# Designing a minibinder for a staphylococcal TetR family regulator

How does a small protein grip a surface where nonpolar side chains lie among charged and polar ones? Covering the former is generally favorable, while burying the latter is costly unless they find partners. The target posing this problem is a TetR family transcriptional regulator C-terminal domain-containing protein from Staphylococcus, and a 71-residue minibinder meets its largely helical site with two helices. Every structure and binding outcome here is computed rather than measured.

Target sequence: MGHLFRCISCLNQVIFAKNEIYCINEKKSLAMINEFPIKPKNYKNRIDNIVSSLSMDEYKTKQSIEELRKIIEETNRL

Starting binder: SKAEVKRRLEAAADQVQDDIDDAQDAVDEAESGDLSSADGQEDRLDAMEILQNFYELLEAIQRAIEEIDNN

Co-folded model of the target and the binder:
């Protein structure tokens, strides 16, 4: 649980920095990133799916962890 | 500001280093358990995946800090 939110918070900060946007607004981060040219493909949708899948279901949790790993790897290639 | 964003990324890196320590402890605990069973191996692999995510996240943060310093 906390590992997913930690990753998302850090990813948002990294993506802001890669776009040279030095304004911190965590409440609007996903909406702002959605407008950015430098970001993982479908980033907002993929993060929204991960957050909405924070469930008691072990299978969906494992899927979210794996999807997050893909997003982190894509962020490193930006 | 650029300086404030860098300070937040540095704090995030420190926090993720603590997360790596915790994730490493989880891997060590899983490896001290019964690895002869499928459940034991799955627990170990799950812990290792979380640890790897934090390592790669730390790398992403450190690269972003370096880019700020180079700009």
């Amino acid at each position: 649980m906390g590992h997913l939110f930690r990753c998302i918070s850090c990813l948002n900060q990294v993506i802001f920095a890669k776009n040279e946007i030095y304004c911190i607004n965590e409440k609007k981060s996903l909406a702002m990133i959605n407008e950015f040219p430098i970001k993982p493909k479908n980033y907002k949708n993929r993060i929204d799916n991960i957050v909405s899948s924070l469930s008691m279901d072990e299978y969906k949790t494992k899927q979210s962890i794996e999807e997050l790993r893909k997003i982190i790897e894509e962020t490193n290639r930006l | 500001s650029k300086a404030e964003v860098k300070r937040r990324l540095e704090a995030a890196a420190d926090q993720v280093q603590d997360d790596i320590d915790d994730a490493q402890d989880a891997v060590d605990e899983a490896e001290s358990g019964d690895l002869s069973s499928a459940d034991g191996q799955e627990d170990r692999l799950d812990a290792m995946e979380i640890l790897q995510n934090f390592y790669e996240l730390l790398e992403a943060i450190q690269r972003a800090i370096e880019e700020i310093d180079n700009n």

Each trial makes one replacement in the template, meaning the best binder so far.

1. Judge the I50P variant: does predicted binding drop? Yes, it drops sharply. Binder Ile50, in the second helix, rests against target His3 and Ile65. Proline keeps only the His3 contact, and neighboring binder Glu49 also loses Ile65. Proline lacks a backbone NH, so it may disturb the helix as well.

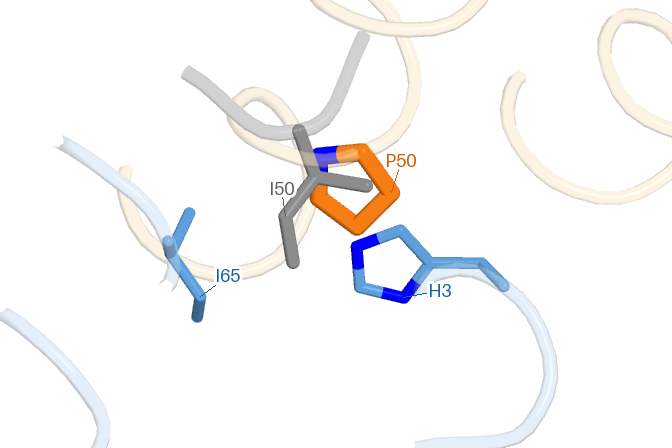
I50P beside target His3 and Ile65, with the old side chain gray, the new one orange and target residues blue. Only one of the repeated predictions is pictured each time, with dashes for its possible hydrogen bonds; the description keeps to bonds found in a majority of the models.

2. Does V16A raise, lower or preserve predicted binding? It lowers it greatly. Binder Val16, in the first helix, only grazes target Arg6 and Cys10, and alanine makes no lasting contact. Nearby contacts shift: binder Ala12 gains target Cys10 and binder Asp19 gains His3, while binder Ile50 loses His3 and Phe54 loses Cys7. Valine may help position its neighbors.

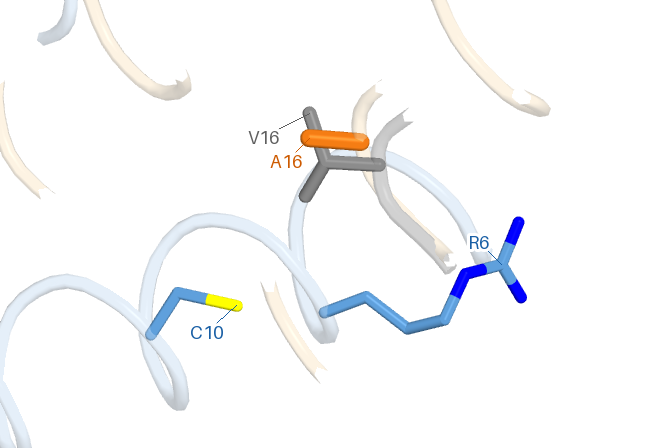
V16A with target Arg6 and Cys10.

3. Is the I50Q variant a weaker or stronger partner? Much weaker, the prediction suggests. Isoleucine touches target His3 and Ile65, whereas the glutamine variant cannot be placed reliably. A polar amide is probably a poor substitute for hydrocarbon against Ile65.

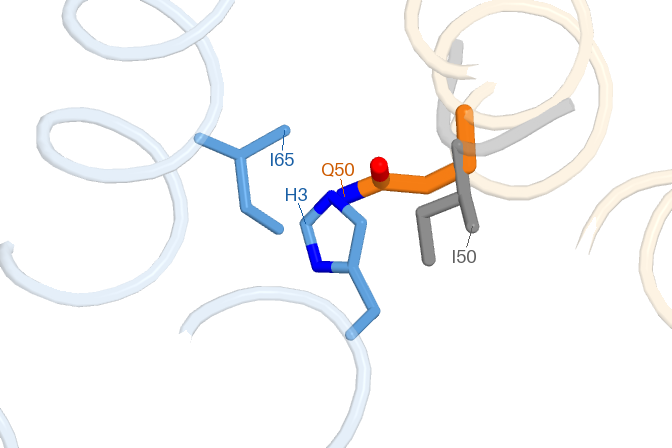
I50Q laid onto the template's pose, with target His3 and Ile65.

4. Is N53K an upgrade over the template? No, it is a large predicted downgrade. Binder Asn53, in the second helix, hydrogen-bonds to target His3 and the Ile65 backbone while lying against Arg69 and Ile72. With lysine, no dependable binding arrangement emerges. It probably cannot reproduce the amide's bonds, and it would bring positive charge near Arg69.

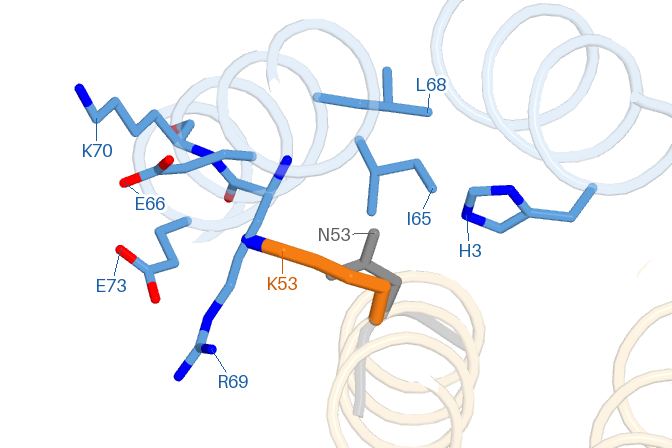
N53K laid onto the template's pose, with target residues including His3, Ile65 and Arg69.

5. Judge L57R: does modelled binding drop? Yes, steeply. Binder Leu57, in the second helix, covers target Cys7, Cys10 and Leu11. The arginine variant's position is uncertain, plausibly because this nonpolar patch cannot compensate for burying a charge.

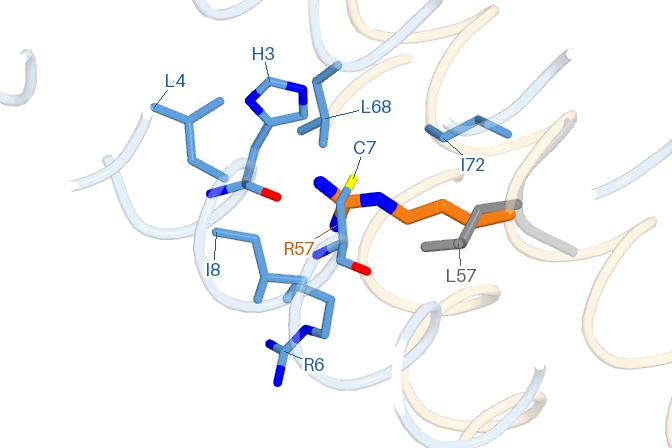
L57R laid onto the template's pose, with target residues including Arg6, Cys7 and Ile72.

6. Does D19E raise, lower or preserve computed binding? It lowers it substantially. Binder Asp19, in the first helix, forms a salt bridge with target Arg6. Glutamate hydrogen-bonds to target His3 instead, and the backbones of binder Glu56 and Ala60 lose their bonds to target Asn76. The charge is unchanged, so side-chain length appears to matter.

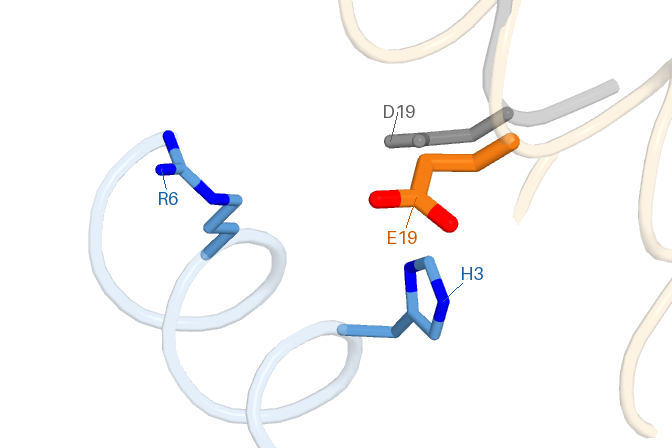
D19E with target His3 and Arg6.

7. Is the V5A variant a weaker or stronger partner? Stronger, according to the prediction. Binder Val5, early in the first helix, touches target loop residues Tyr22 and Ile24, and alanine keeps only Tyr22. A smaller side chain may sit more easily against the loop, though the contacts alone do not explain the gain. V5A becomes part of the template.

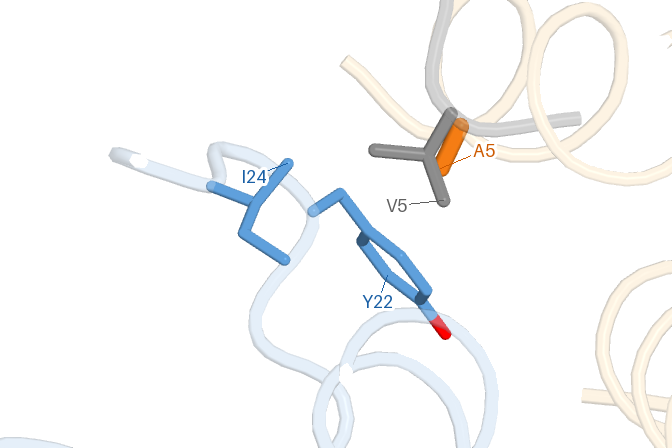
V5A with target Tyr22 and Ile24.

8. Is R8T an upgrade for binding? No, it is a large predicted downgrade. In the current template, binder Arg8 reaches from the first helix to hydrogen-bond with the backbone of target Tyr22. The threonine variant has no reliable placement. Threonine is probably too short to reach the loop, and it is also less suited to a helix.

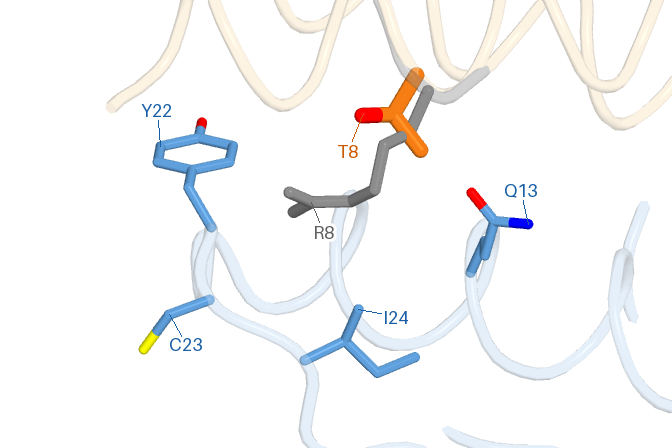
R8T laid onto the template's pose, with target Gln13, Tyr22, Cys23 and Ile24.

9. Judge A60F: does expected binding drop? Yes, by a wide margin. Binder Ala60, in the second helix, sits against target Val14, and its backbone hydrogen-bonds to target Asn76. Phenylalanine leaves the arrangement of the complex uncertain, suggesting too little room for a ring.

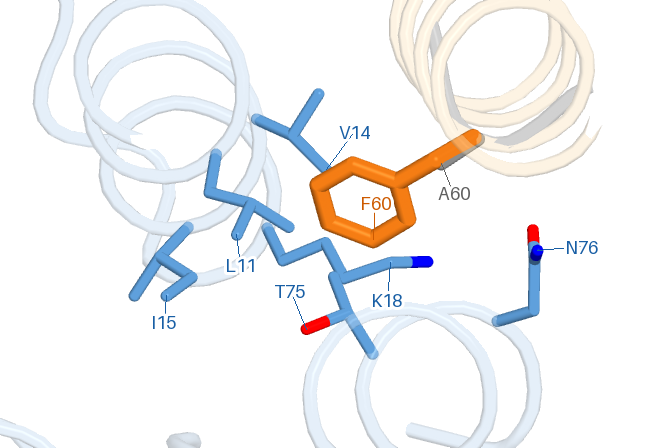
A60F laid onto the template's pose, with target residues including Leu11, Val14 and Asn76.

10. Does I50S raise, lower or preserve predicted binding? It lowers it sharply. Serine holds neither of isoleucine's contacts with target His3 and Ile65, and binder Asn53 loses its bond to the Ile65 backbone. Together with proline and glutamine, this points to a need for a sizeable nonpolar side chain that suits a helix.

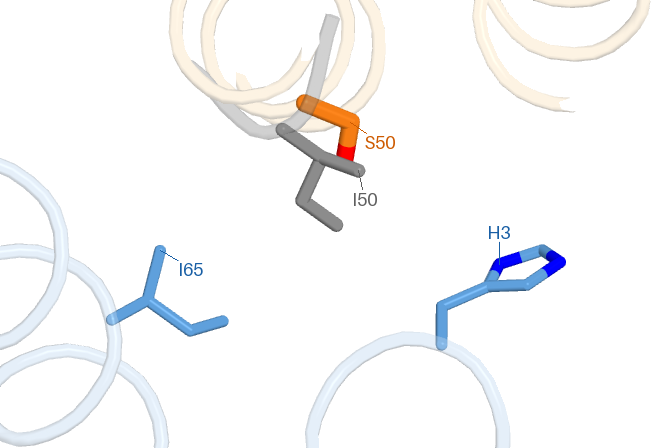
I50S with target His3 and Ile65.

11. Is the N53S variant a weaker or stronger partner? Far weaker, as modelled. Asparagine bonds to the backbone of target Ile65 and touches Arg69 and Ile72. Serine merely touches Ile65, and the binder sits differently on the target. Since both longer lysine and shorter serine fare poorly, asparagine's particular reach and bonding geometry seem important.

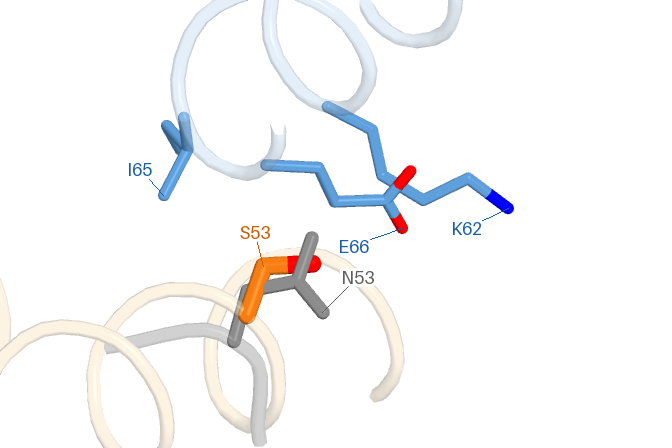
N53S with the old binder laid onto the new pose, beside target Lys62, Ile65 and Glu66.

12. Is L57I an upgrade over the template? No, it is a sideways move in predicted binding. Isoleucine retains target Cys10 and Leu11 and trades Cys7 for Ile72, while binder Glu49 loses target Ile65. The patch seems to accept either aliphatic shape. The template keeps leucine.

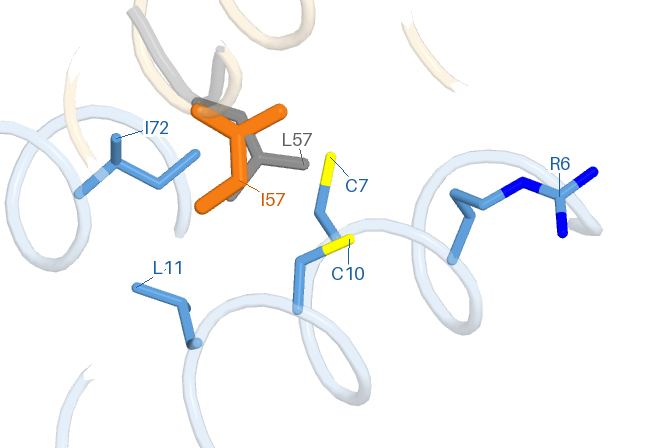
L57I with target Arg6, Cys7, Cys10, Leu11 and Ile72.

13. Judge A64K: does computed binding drop? Yes, heavily. Binder Ala64, late in the second helix, lies against target Val14, and the lysine variant yields no trustworthy arrangement. Crowding could be responsible, as could repulsion from target Lys18.

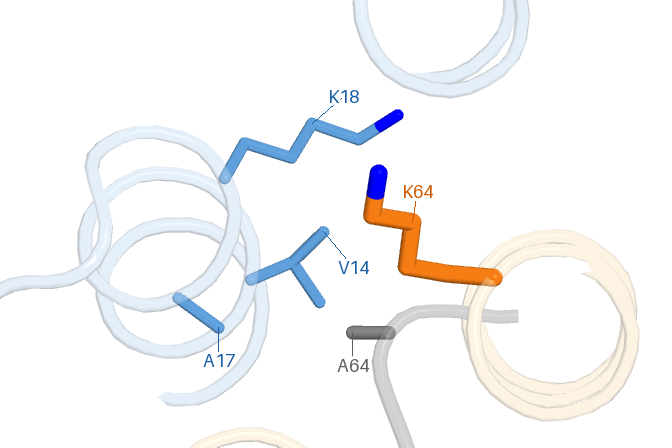
A64K with target Val14, Ala17 and Lys18.

14. Does Q15H raise, lower or preserve modelled binding? It lowers it greatly. Binder Gln15, in the first helix, leans on target Arg6. Histidine touches target His3, Arg6 and Cys7, but with the binder in a different position. The added contacts therefore belong to another, apparently poorer, arrangement.

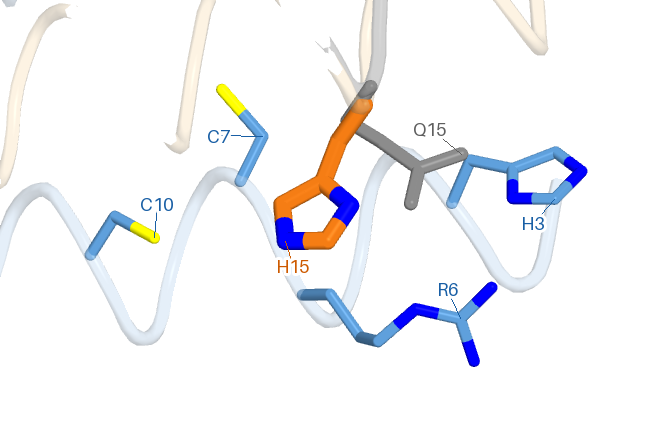
Q15H with the old binder laid onto the new pose, beside target His3, Arg6, Cys7 and Cys10.

15. Is the A60I variant a weaker or stronger partner? Weaker, the prediction indicates. Isoleucine keeps alanine's contact with target Val14 and also presses against Thr75 and Asn76. Binder Leu57 and Arg63 gain contacts, but the backbone bonds from binder positions 56 and 60 to target Asn76 disappear. The setback is milder than with phenylalanine, consistent with a penalty that grows with bulk.

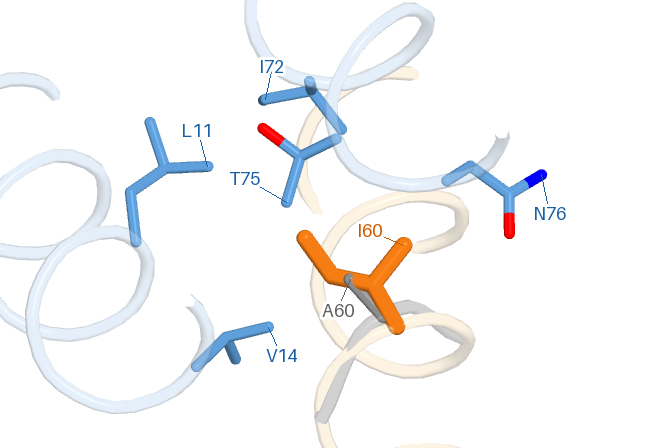
A60I with target Leu11, Val14, Ile72, Thr75 and Asn76.

16. Is F54Y an upgrade for binding? Yes, it is a predicted upgrade. Binder Phe54, in the second helix, contacts target His3, Arg6 and Cys7. Tyrosine gives up Cys7, keeps the other two and adds a hydrogen bond to His3. Binder Asn53 also comes to rest against target His3, and binder Leu57 against target Ile72. The hydroxyl plausibly supplies a polar partner while the ring preserves most of the packing. F54Y joins V5A in the template.

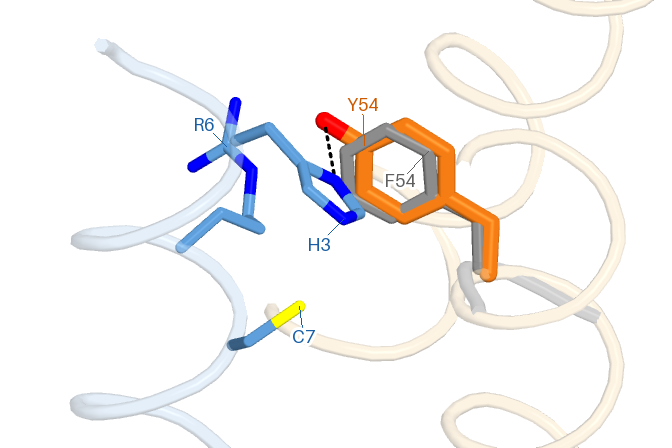
F54Y with target His3, Arg6 and Cys7.

17. Judge Q15Y: does predicted binding drop? Yes, sharply. In this template, binder Gln15 both touches and hydrogen-bonds to target Arg6. Tyrosine contacts target His3, Arg6 and Cys10 without that bond, and the binder shifts. As with histidine, a ring here seems to fit the original arrangement poorly.

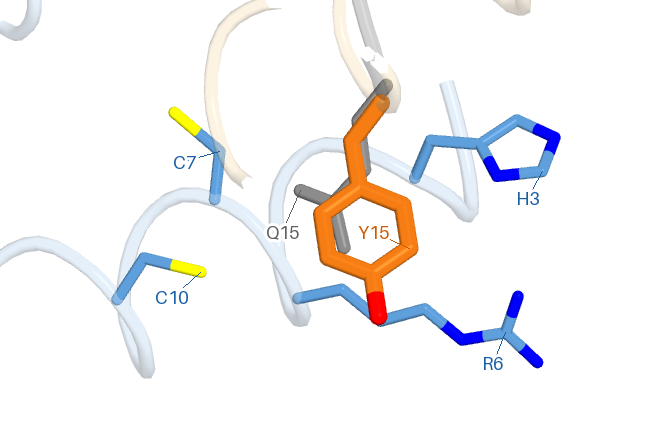
Q15Y with the old binder laid onto the new pose, beside target His3, Arg6, Cys7 and Cys10.

18. Does I61L raise, lower or preserve expected binding? It roughly preserves it. Binder Ile61, in the second helix, touches target Cys10, and leucine reaches both Cys10 and Val14. Either nonpolar side chain appears adequate, and the template retains isoleucine.

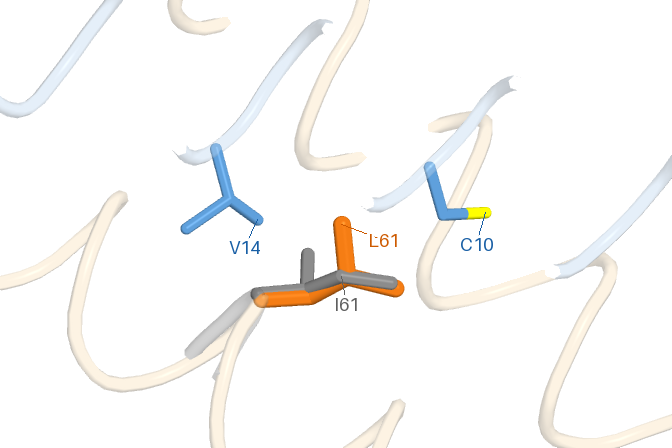
I61L with target Cys10 and Val14.

19. Is the R8Q variant a weaker or stronger partner? Much weaker, by prediction. Binder Arg8 now only brushes target Gln13, Tyr22, Cys23 and Ile24, yet the glutamine variant cannot be positioned with confidence. Such light contacts do not explain the loss. Glutamine and threonine both lack arginine's charge and reach, so either property may matter.

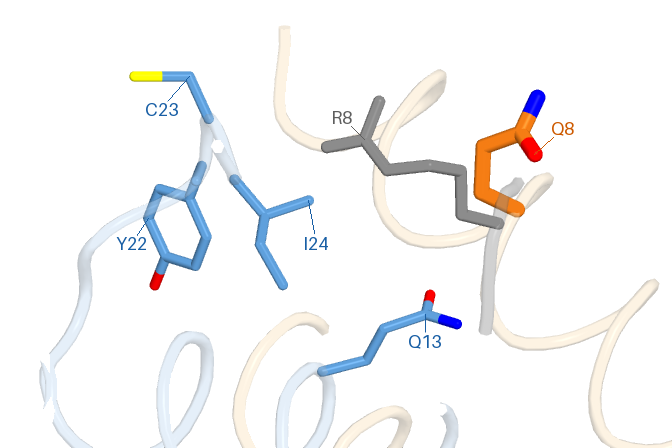
R8Q laid onto the template's pose, with target Gln13, Tyr22, Cys23 and Ile24.

The best design overall carries V5A and F54Y. It is predicted to be a far better binder than the starting design, and its interface is modelled with confidence.

Final binder: SKAEAKRRLEAAADQVQDDIDDAQDAVDEAESGDLSSADGQEDRLDAMEILQNYYELLEAIQRAIEEIDNN

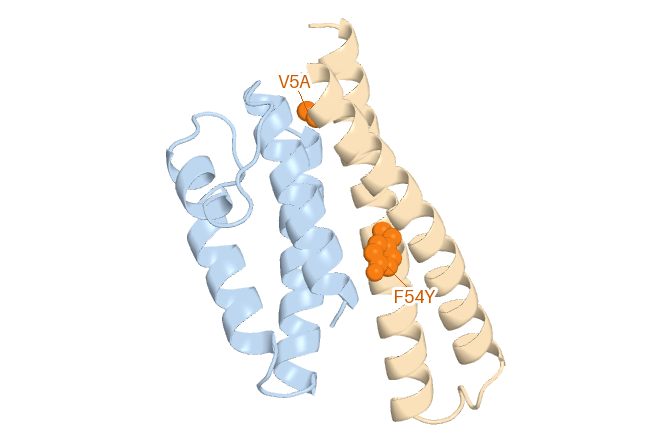
The final complex, with the target pale blue, the binder pale orange and the V5A and F54Y side chains as orange spheres.

The predictions favor a nonpolar core on the binder's second helix: isoleucine at 50 against target His3 and Ile65, and leucine or isoleucine at 57 and 61 around target Cys10. Alanine is favored at binder positions 60 and 64, where space beside target Val14 seems limited. Next to this core, binder Asn53 and Tyr54 supply hydrogen bonds to target His3, and Asn53 also bonds to the target's Ile65 backbone.

On the first helix, the predictions favor binder Gln15, Val16 and Asp19 around target Arg6, with small Ala5 and long, positively charged Arg8 near the target's Tyr22 loop. Salt bridges from binder Glu42 and Asp46 to target Lys62, and from binder Glu67 to target Lys18, flank the modelled interface, although no trial tests them.

The predictions argue against proline or polar side chains at binder position 50, long positive ones at 53, 57 and 64, bulk at 60 and rings at 15. They also disfavor shortening the side chain at 8, 16 or 53, or lengthening the acid at 19.